# Editing a minibinder against a DUF892 family protein

Our target is a DUF892 family protein from Pseudomonadota. The site we are looking at lies across its helices, where small and aromatic residues mix with polar and charged ones.

Here is the target: MSAPDSLKEVYLDELKDLWSANDQMTKAIRTLSPKIHDKKLKELFDGATGGIETHTATIKGLIEASGGEVEPEHCKGMEGLVREALKHGTKEAPEDEELLDLVLIAQFQRMSHYGVTGFGTAAAYASALGLKDDAKQLKAIVADIYRGDEVSSKQGERLARLAAKHEAADA

And here is the starting binder, 65 residues in three helices: MTIQEEIRAKLRELAEAGDVDGMLPAMFDLNQLIIENLDFSPEEKARKVAANERMKAKTEAVIQQ

Predicted complex (target, then binder):
């Protein structure tokens, strides 16, 4: 990514980066979802891709409305997070299905919070540029991500308690 | 440059270096500031800040192992 010459270029670059990040995250979720054993967790992962695709459609509209080229730019940050998620969810995955589900929740939440960072940053840029409608839409996306994160945390707490109960029974 | 811009620049630098372990704390630090600018009630903001702190702590515990 070359150095931008204006705040508008910084904003457009951030939106293009987020598009790439969302695409990478969606692909990672689709790769990892078949490895999930808990049905509720699998539904959460499968449902998340639709939400992420909706957020990506919003990004494309915002780029176009600002006169930017409607194209993504590769996101190195999400690339790193995806590599870690795939490593822990496949190559270095625990054999125990309950532990694997917990690993996948943790990796999913890391990627989700990177989205909070990106969309939150883009919202701040939109506000500084006076793009009030853009900022509102981006903040709504951050709110959506946090709602999904709350559900993920509840699933993680449930599955952690189940795993602990099973370990105590086996001792 | 604002504190948010400084953290964002650090995050980008760490991402370019492939330093995921460094990225995660910076990401959560930035997210604390982002929460304050969102249209949540004070109670909702407090819950999200607390959740963010718990996740950052989990990340730091793993890094130190």
């Amino acid at each position: 990514m070359s150095a931008p010459d204006s705040l508008k270029e910084v904003y457009l670059d951030e939106l293009k980066d987020l598009w790439s990040a969302n695409d990478q995250m969606t692909k990672a979720i689709r790769t990892l979802s078949p490895k999930i054993h808990d049905k509720k967790l699998k539904e959460l992962f499968d449902g998340a891709t639709g939400g992420i695709e909706t957020h990506t459609a919003t990004i494309k509209g915002l780029i176009e409305a600002s006169g930017g080229e409607v194209e993504p730019e590769h996101c190195k940050g999400m690339e790193g997070l995806v590599r870690e998620a795939l490593k822990h969810g496949t190559k270095e995955a625990p054999e125990d299905e309950e532990l694997l589900d917990l690993v996948l929740i943790a990796q999913f939440q890391r990627m989700s919070h990177y989205g909070v960072t990106g969309f939150g940053t883009a919202a701040a840029y939109a506000s500084a540029l006076g793009l009030k409608d853009d900022a509102k839409q981006l903040k709504a996306i951050v709110a959506d991500i946090y709602r999904g994160d709350e559900v993920s945390s509840k699933q993680g707490e449930r599955l952690a308690r189940l795993a602990a109960k099973h370990e105590a029974a086996d001792a | 440059m604002t504190i948010q811009e400084e953290i964002r620049a650090k995050l980008r630098e760490l991402a370019e270096a492939g330093d995921v372990d460094g990225m995660l704390p910076a990401m959560f630090d930035l997210n604390q500031l982002i929460i304050e600018n969102l249209d949540f009630s004070p109670e909702e903001k407090a819950r999200k800040v607390a959740a963010n702190e718990r996740m950052k702590a989990k990340t730091e515990a793993v890094i130190q192992q």

Every structure and every verdict on binding here is computed, not measured. Each round makes one edit to the parent, meaning the best design so far, and is compared with it.

## N31H

We begin in binder helix 2 with N31H, which is predicted to impair binding severely. The asparagine lies against target V116 and T117, hydrogen bonding to the backbone of H113 and T117 and to the T117 side chain. With histidine, the binder cannot be placed reliably, perhaps because a rigid ring does not fit so close to the target helix. We keep N31.

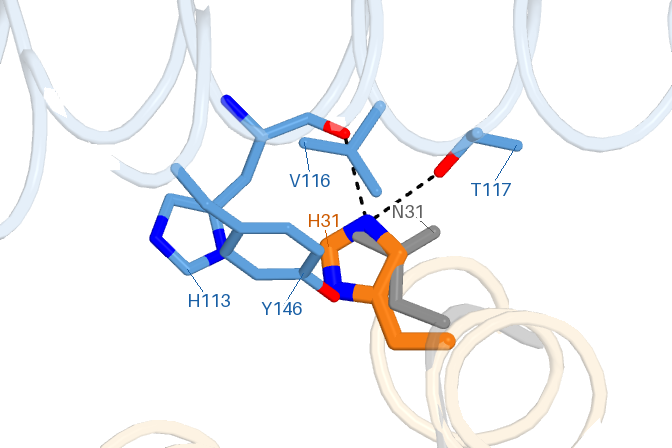
N31H beside target H113, V116, T117 and Y146, with the old side chain gray, the new one orange and target residues blue. Dashes in these pictures mark polar contacts in a single prediction; only those that persist from model to model count as bonds in the text.

## A51S

A51S, in helix 3, is expected to help. Alanine makes no lasting contact, while serine just reaches target D149. A hydroxyl is a plausible partner for that carboxylate, though so light a contact is thin evidence. S51 joins the parent.

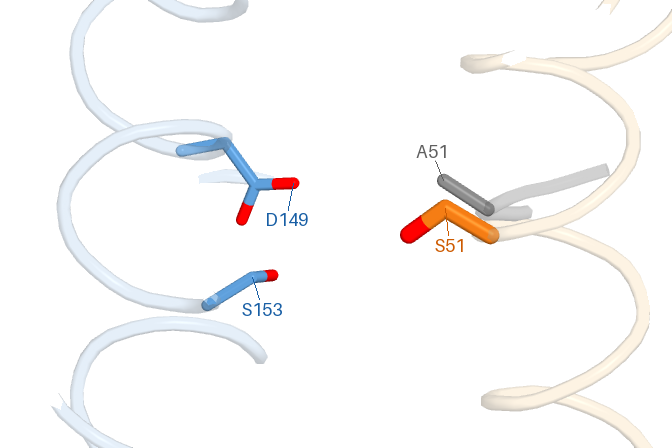
A51S with target D149 and S153.

## L24Y

Back in helix 2, L24Y is predicted to improve binding. Leucine rests against target R110; tyrosine spans both R110 and L81. Meanwhile, binder M23 lets go of L81, and binder T59 now lies against R110 and hydrogen bonds to it. The longer side chain may help organize this patch, and we carry it forward.

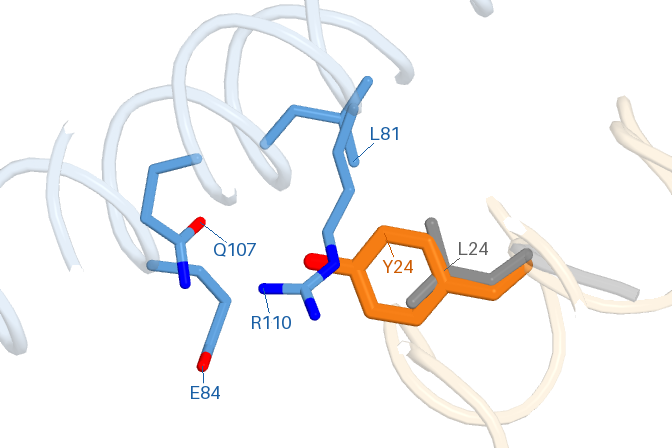
L24Y among target L81, E84, Q107 and R110.

## R54T

R54T, in helix 3, leaves predicted binding about the same. Arginine only grazes target S153, so threonine gives up little by falling short. Elsewhere, binder F40 gains contact with target Y146, binder A15 eases away from target K76, and binder S51 loses the hydrogen bond it makes to target D149 in the parent. R54 stays.

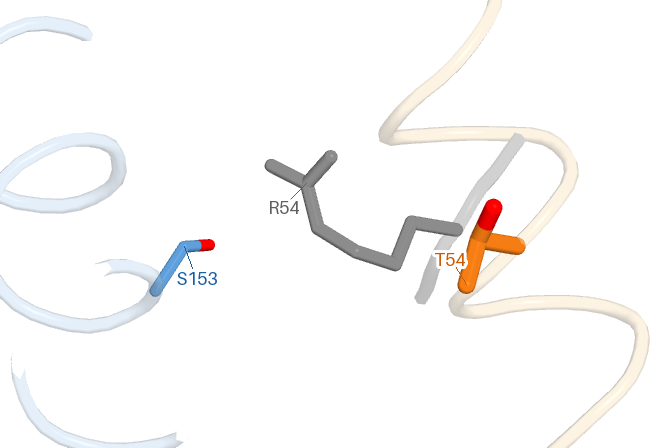
R54T near target S153.

## L30F

With L30F, in helix 2, the design is predicted to bind far more weakly. Leucine sits against target T117. Phenylalanine keeps that contact and adds T121, while binder N52 gains a hydrogen bond to target Y146. These gains don't explain the loss, though the ring may be too bulky here. We keep leucine.

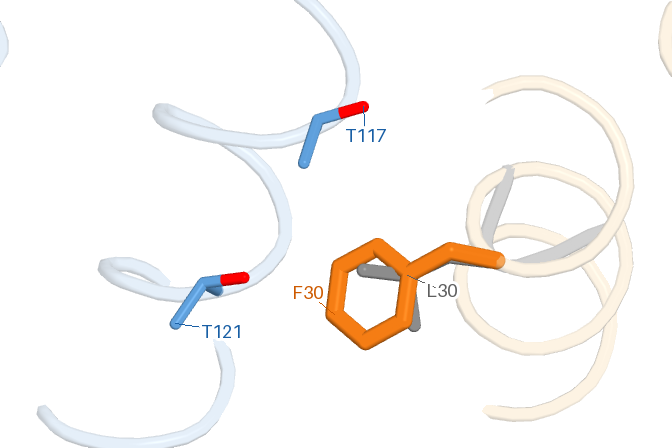
L30F with target T117 and T121.

## Y24F

Y24F removes the hydroxyl from our helix 2 tyrosine, and it is expected to hurt. The ring still meets target L81 and R110, but binder T59 loses its hydrogen bond and packing with R110. Notice that these arrived with tyrosine, which suggests that the hydroxyl helps position the target's arginine. Y24 remains.

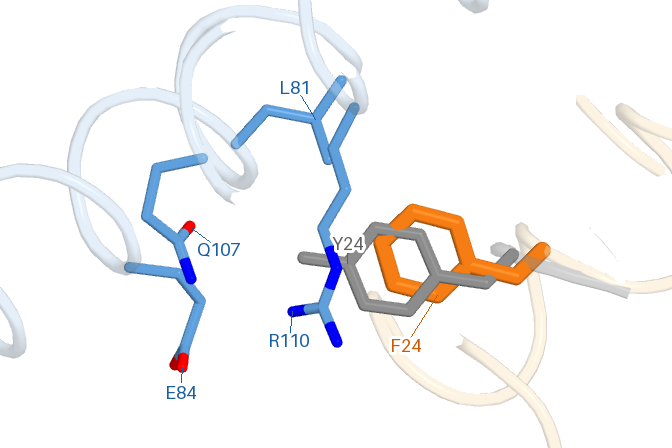
Y24F among target L81, E84, Q107 and R110.

## N31I

Now N31I, in helix 2, which is predicted to be roughly neutral. Isoleucine gives up the asparagine's hydrogen bonds but nestles against target H113, V116 and T117. Binder L11 and M27 also reach T117, and binder E16 reaches target K76. Packing apparently can stand in for the polar bonds, so histidine's problem is more likely shape. With nothing gained, the parent keeps N31.

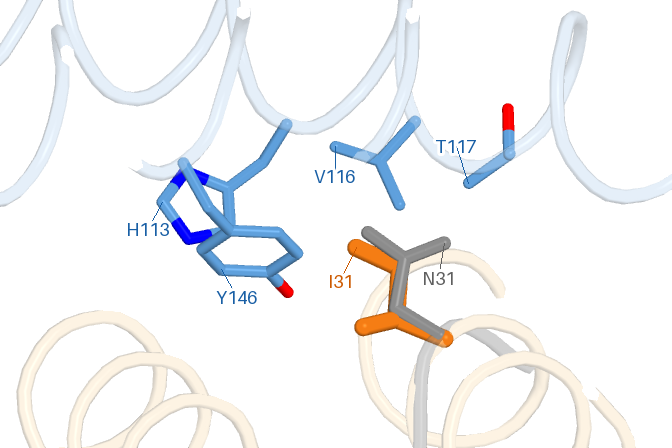
N31I beside target H113, V116, T117 and Y146.

## M55S

In helix 3, M55S is predicted to destabilize the complex. Methionine stretches across target Q109 and H113. Serine still touches H113 and even hydrogen bonds to it, but loses Q109; binder K48 also picks up target A143. The new bond probably cannot repay the lost nonpolar surface, and M55 stays.

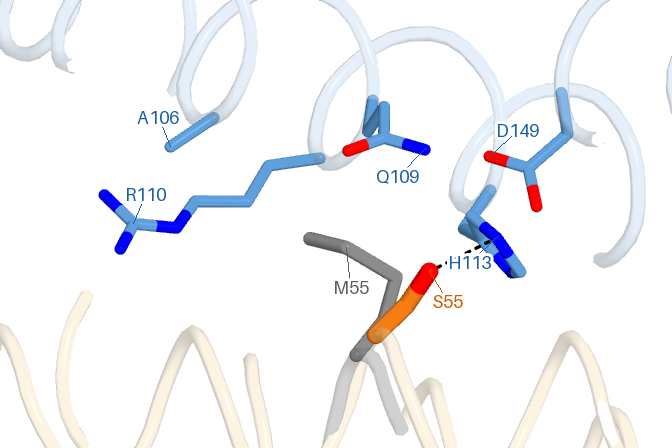
M55S with target A106, Q109, R110, H113 and D149.

## K48M

K48M, also in helix 3, is predicted to stabilize the complex. Lysine leans on target Y146, whereas methionine covers both Y146 and A143. An uncharged chain of similar length likely suits a ring and a methyl group better, since there is no charge to pull out of water. This becomes the parent.

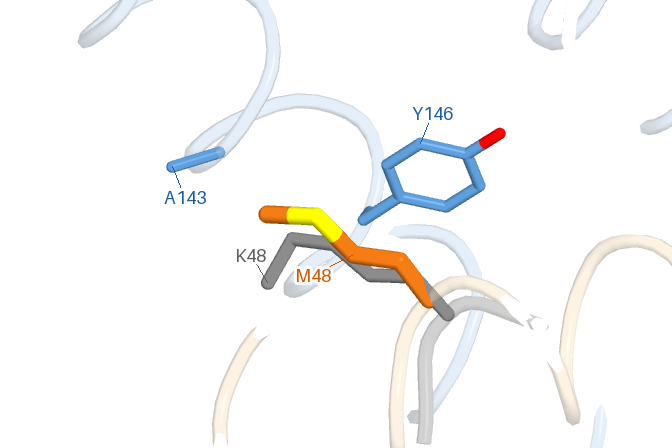
K48M beside target A143 and Y146.

## G18D

G18D, in the loop between the first two helices, is expected to hurt badly. Glycine brushes target R83, and aspartate finds no stable partner. Helix 1 changes its contacts too: binder R8 leaves target T121, binder I7 meets target T121 and Y125, and binder Q4 meets target A128. The loop may depend on a backbone shape that glycine adopts easily. We keep G18.

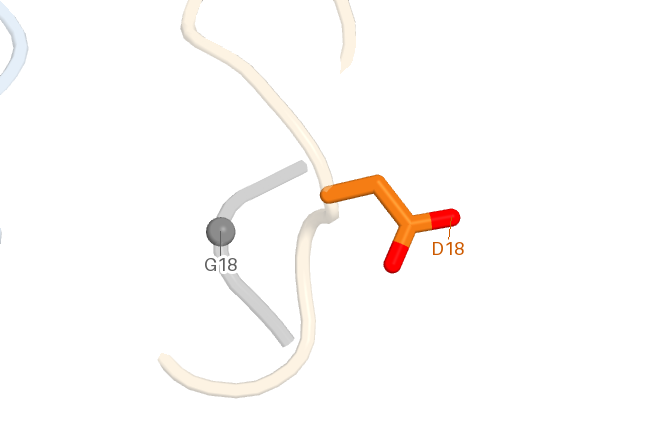
G18D, with the old binder laid onto the new pose and no target residue near enough to draw.

## R12K

In helix 1, R12K makes no appreciable difference to predicted binding. Both side chains are positive and both only skim target E14, which fits a neutral swap. The parent is unchanged.

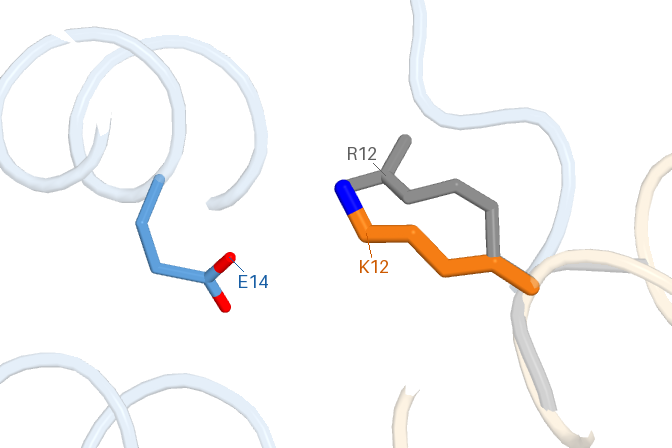
R12K near target E14.

## M27S

M27S, in helix 2, is predicted to impair binding greatly. Methionine lies against the rings of target H113 and Y114, while serine manages only a faint contact with T117. Its neighbors suffer too: binder F28 loses H113, and binder N31 loses its packing and side-chain hydrogen bond with T117. New contacts from helix 1 do not compensate. M27 looks like an anchor for this stretch, and it stays.

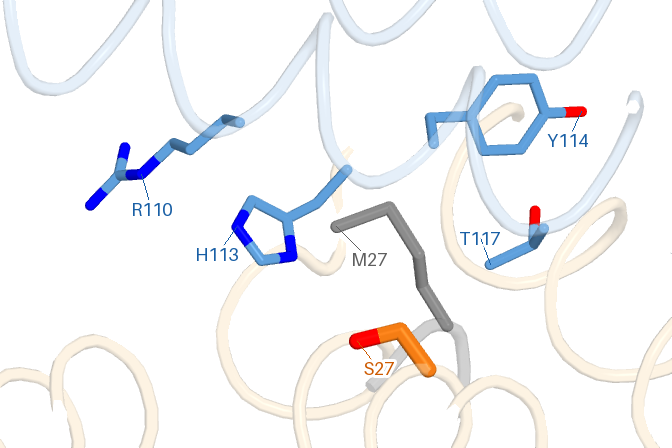
M27S among target R110, H113, Y114 and T117.

## K58E

K58E reverses a charge in helix 3, and predicted binding holds about level. Lysine has glancing contacts with target A106, Q109 and R110; glutamate retains only the one with R110. Presumably the position is too peripheral for the opposite charges to pay off. We keep K58.

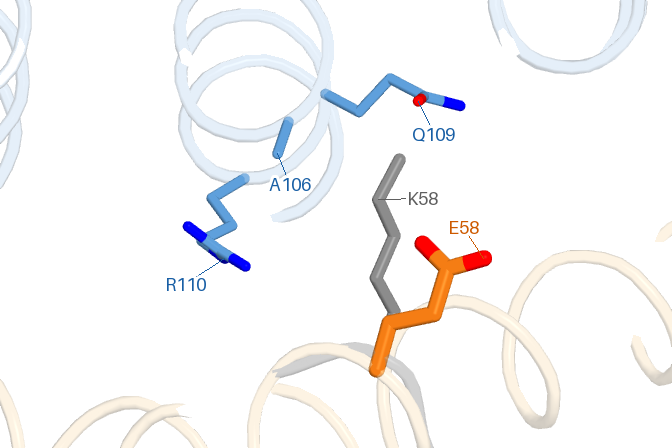
K58E with target A106, Q109 and R110.

## A15Y

With A15Y, in helix 1, the design is predicted to bind more weakly. Alanine lightly touches target K76 and G77, and tyrosine presses more fully against both. More contact does not account for the decline, although a large ring may be awkward so near the target backbone. Alanine stays.

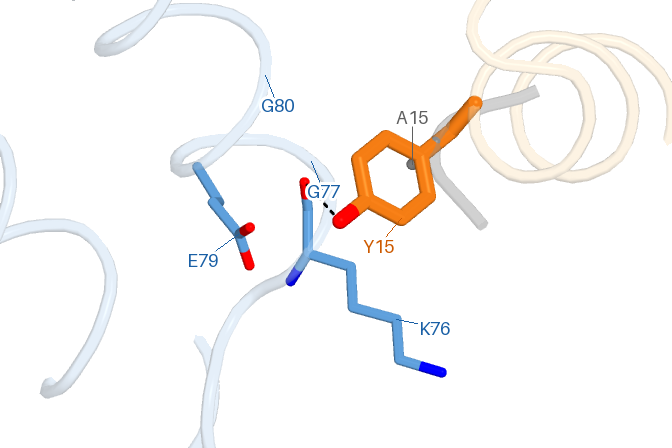
A15Y beside target K76, G77, E79 and G80.

## G18K

Returning to the first loop, G18K is predicted to impair binding, though less than G18D. Lysine loses glycine's light touch on target R83, and contacts shift elsewhere: binder V20 trades target G80 for L81, and binder R8 again leaves target T121. Since both charges are disfavored, glycine's backbone freedom is the likelier explanation. G18 is retained.

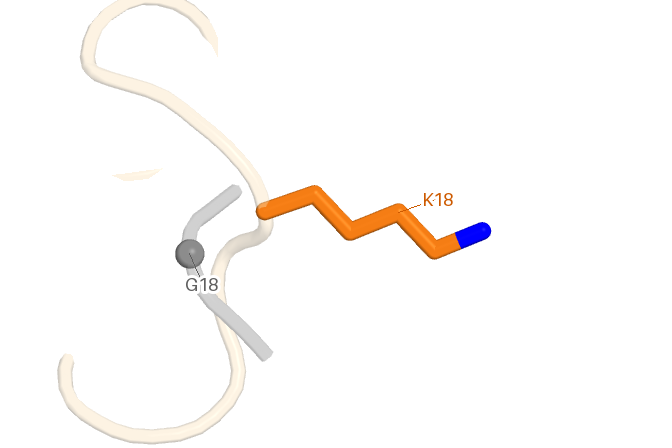
G18K, with the old binder laid onto the new pose and no target residue within drawing range.

## N37Q

N37Q, in helix 2, is expected neither to help nor to hurt. Asparagine has no consistent partner, and the longer glutamine just reaches target A124. Binder R8 gains a hydrogen bond to target T121, with no evident benefit. The parent stands.

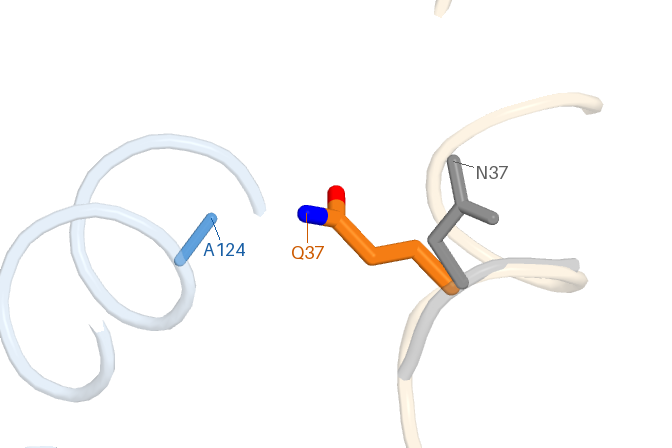
N37Q near target A124.

## A51S, L24Y and K48M together

Our best design carries A51S, L24Y and K48M. It is predicted to bind far more tightly than the start, with a confidently modelled interface.

Here is its sequence: MTIQEEIRAKLRELAEAGDVDGMYPAMFDLNQLIIENLDFSPEEKARMVASNERMKAKTEAVIQQ

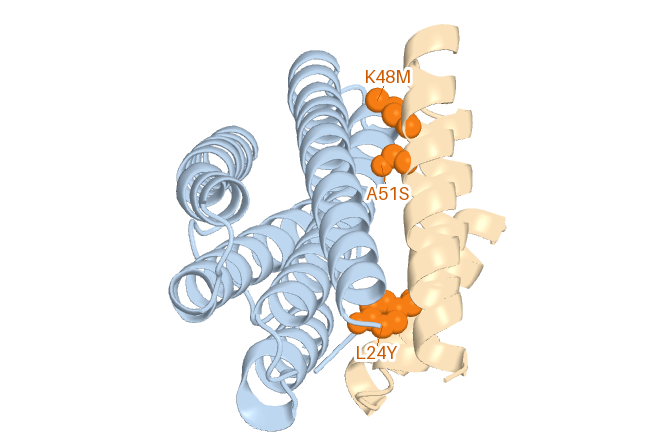
The final complex, with the target pale blue, the binder pale orange and the side chains from L24Y, K48M and A51S as orange spheres.

So what does this target want? The predictions favor a closely fitted helix 2: methionine at 27 against target H113 and Y114, leucine at 30 against T117, and tyrosine at 24, hydroxyl included, across L81 and R110. Binder position 31 accepts either asparagine's hydrogen bonds or isoleucine's packing.

In helix 3, they favor methionine at 48 over target A143 and Y146, methionine at 55 over Q109 and H113, and serine at 51 beside D149. The final model also has salt bridges from binder R8 and R47 to target E14 and E150, respectively, though no round tests them.

At binder positions 12, 37, 54 and 58, the edits tried make little predicted difference. What the predictions tell us to avoid is shrinking M27 or M55 to serine, putting rings at 15, 30 or 31, and replacing the loop glycine at 18 with a charged residue.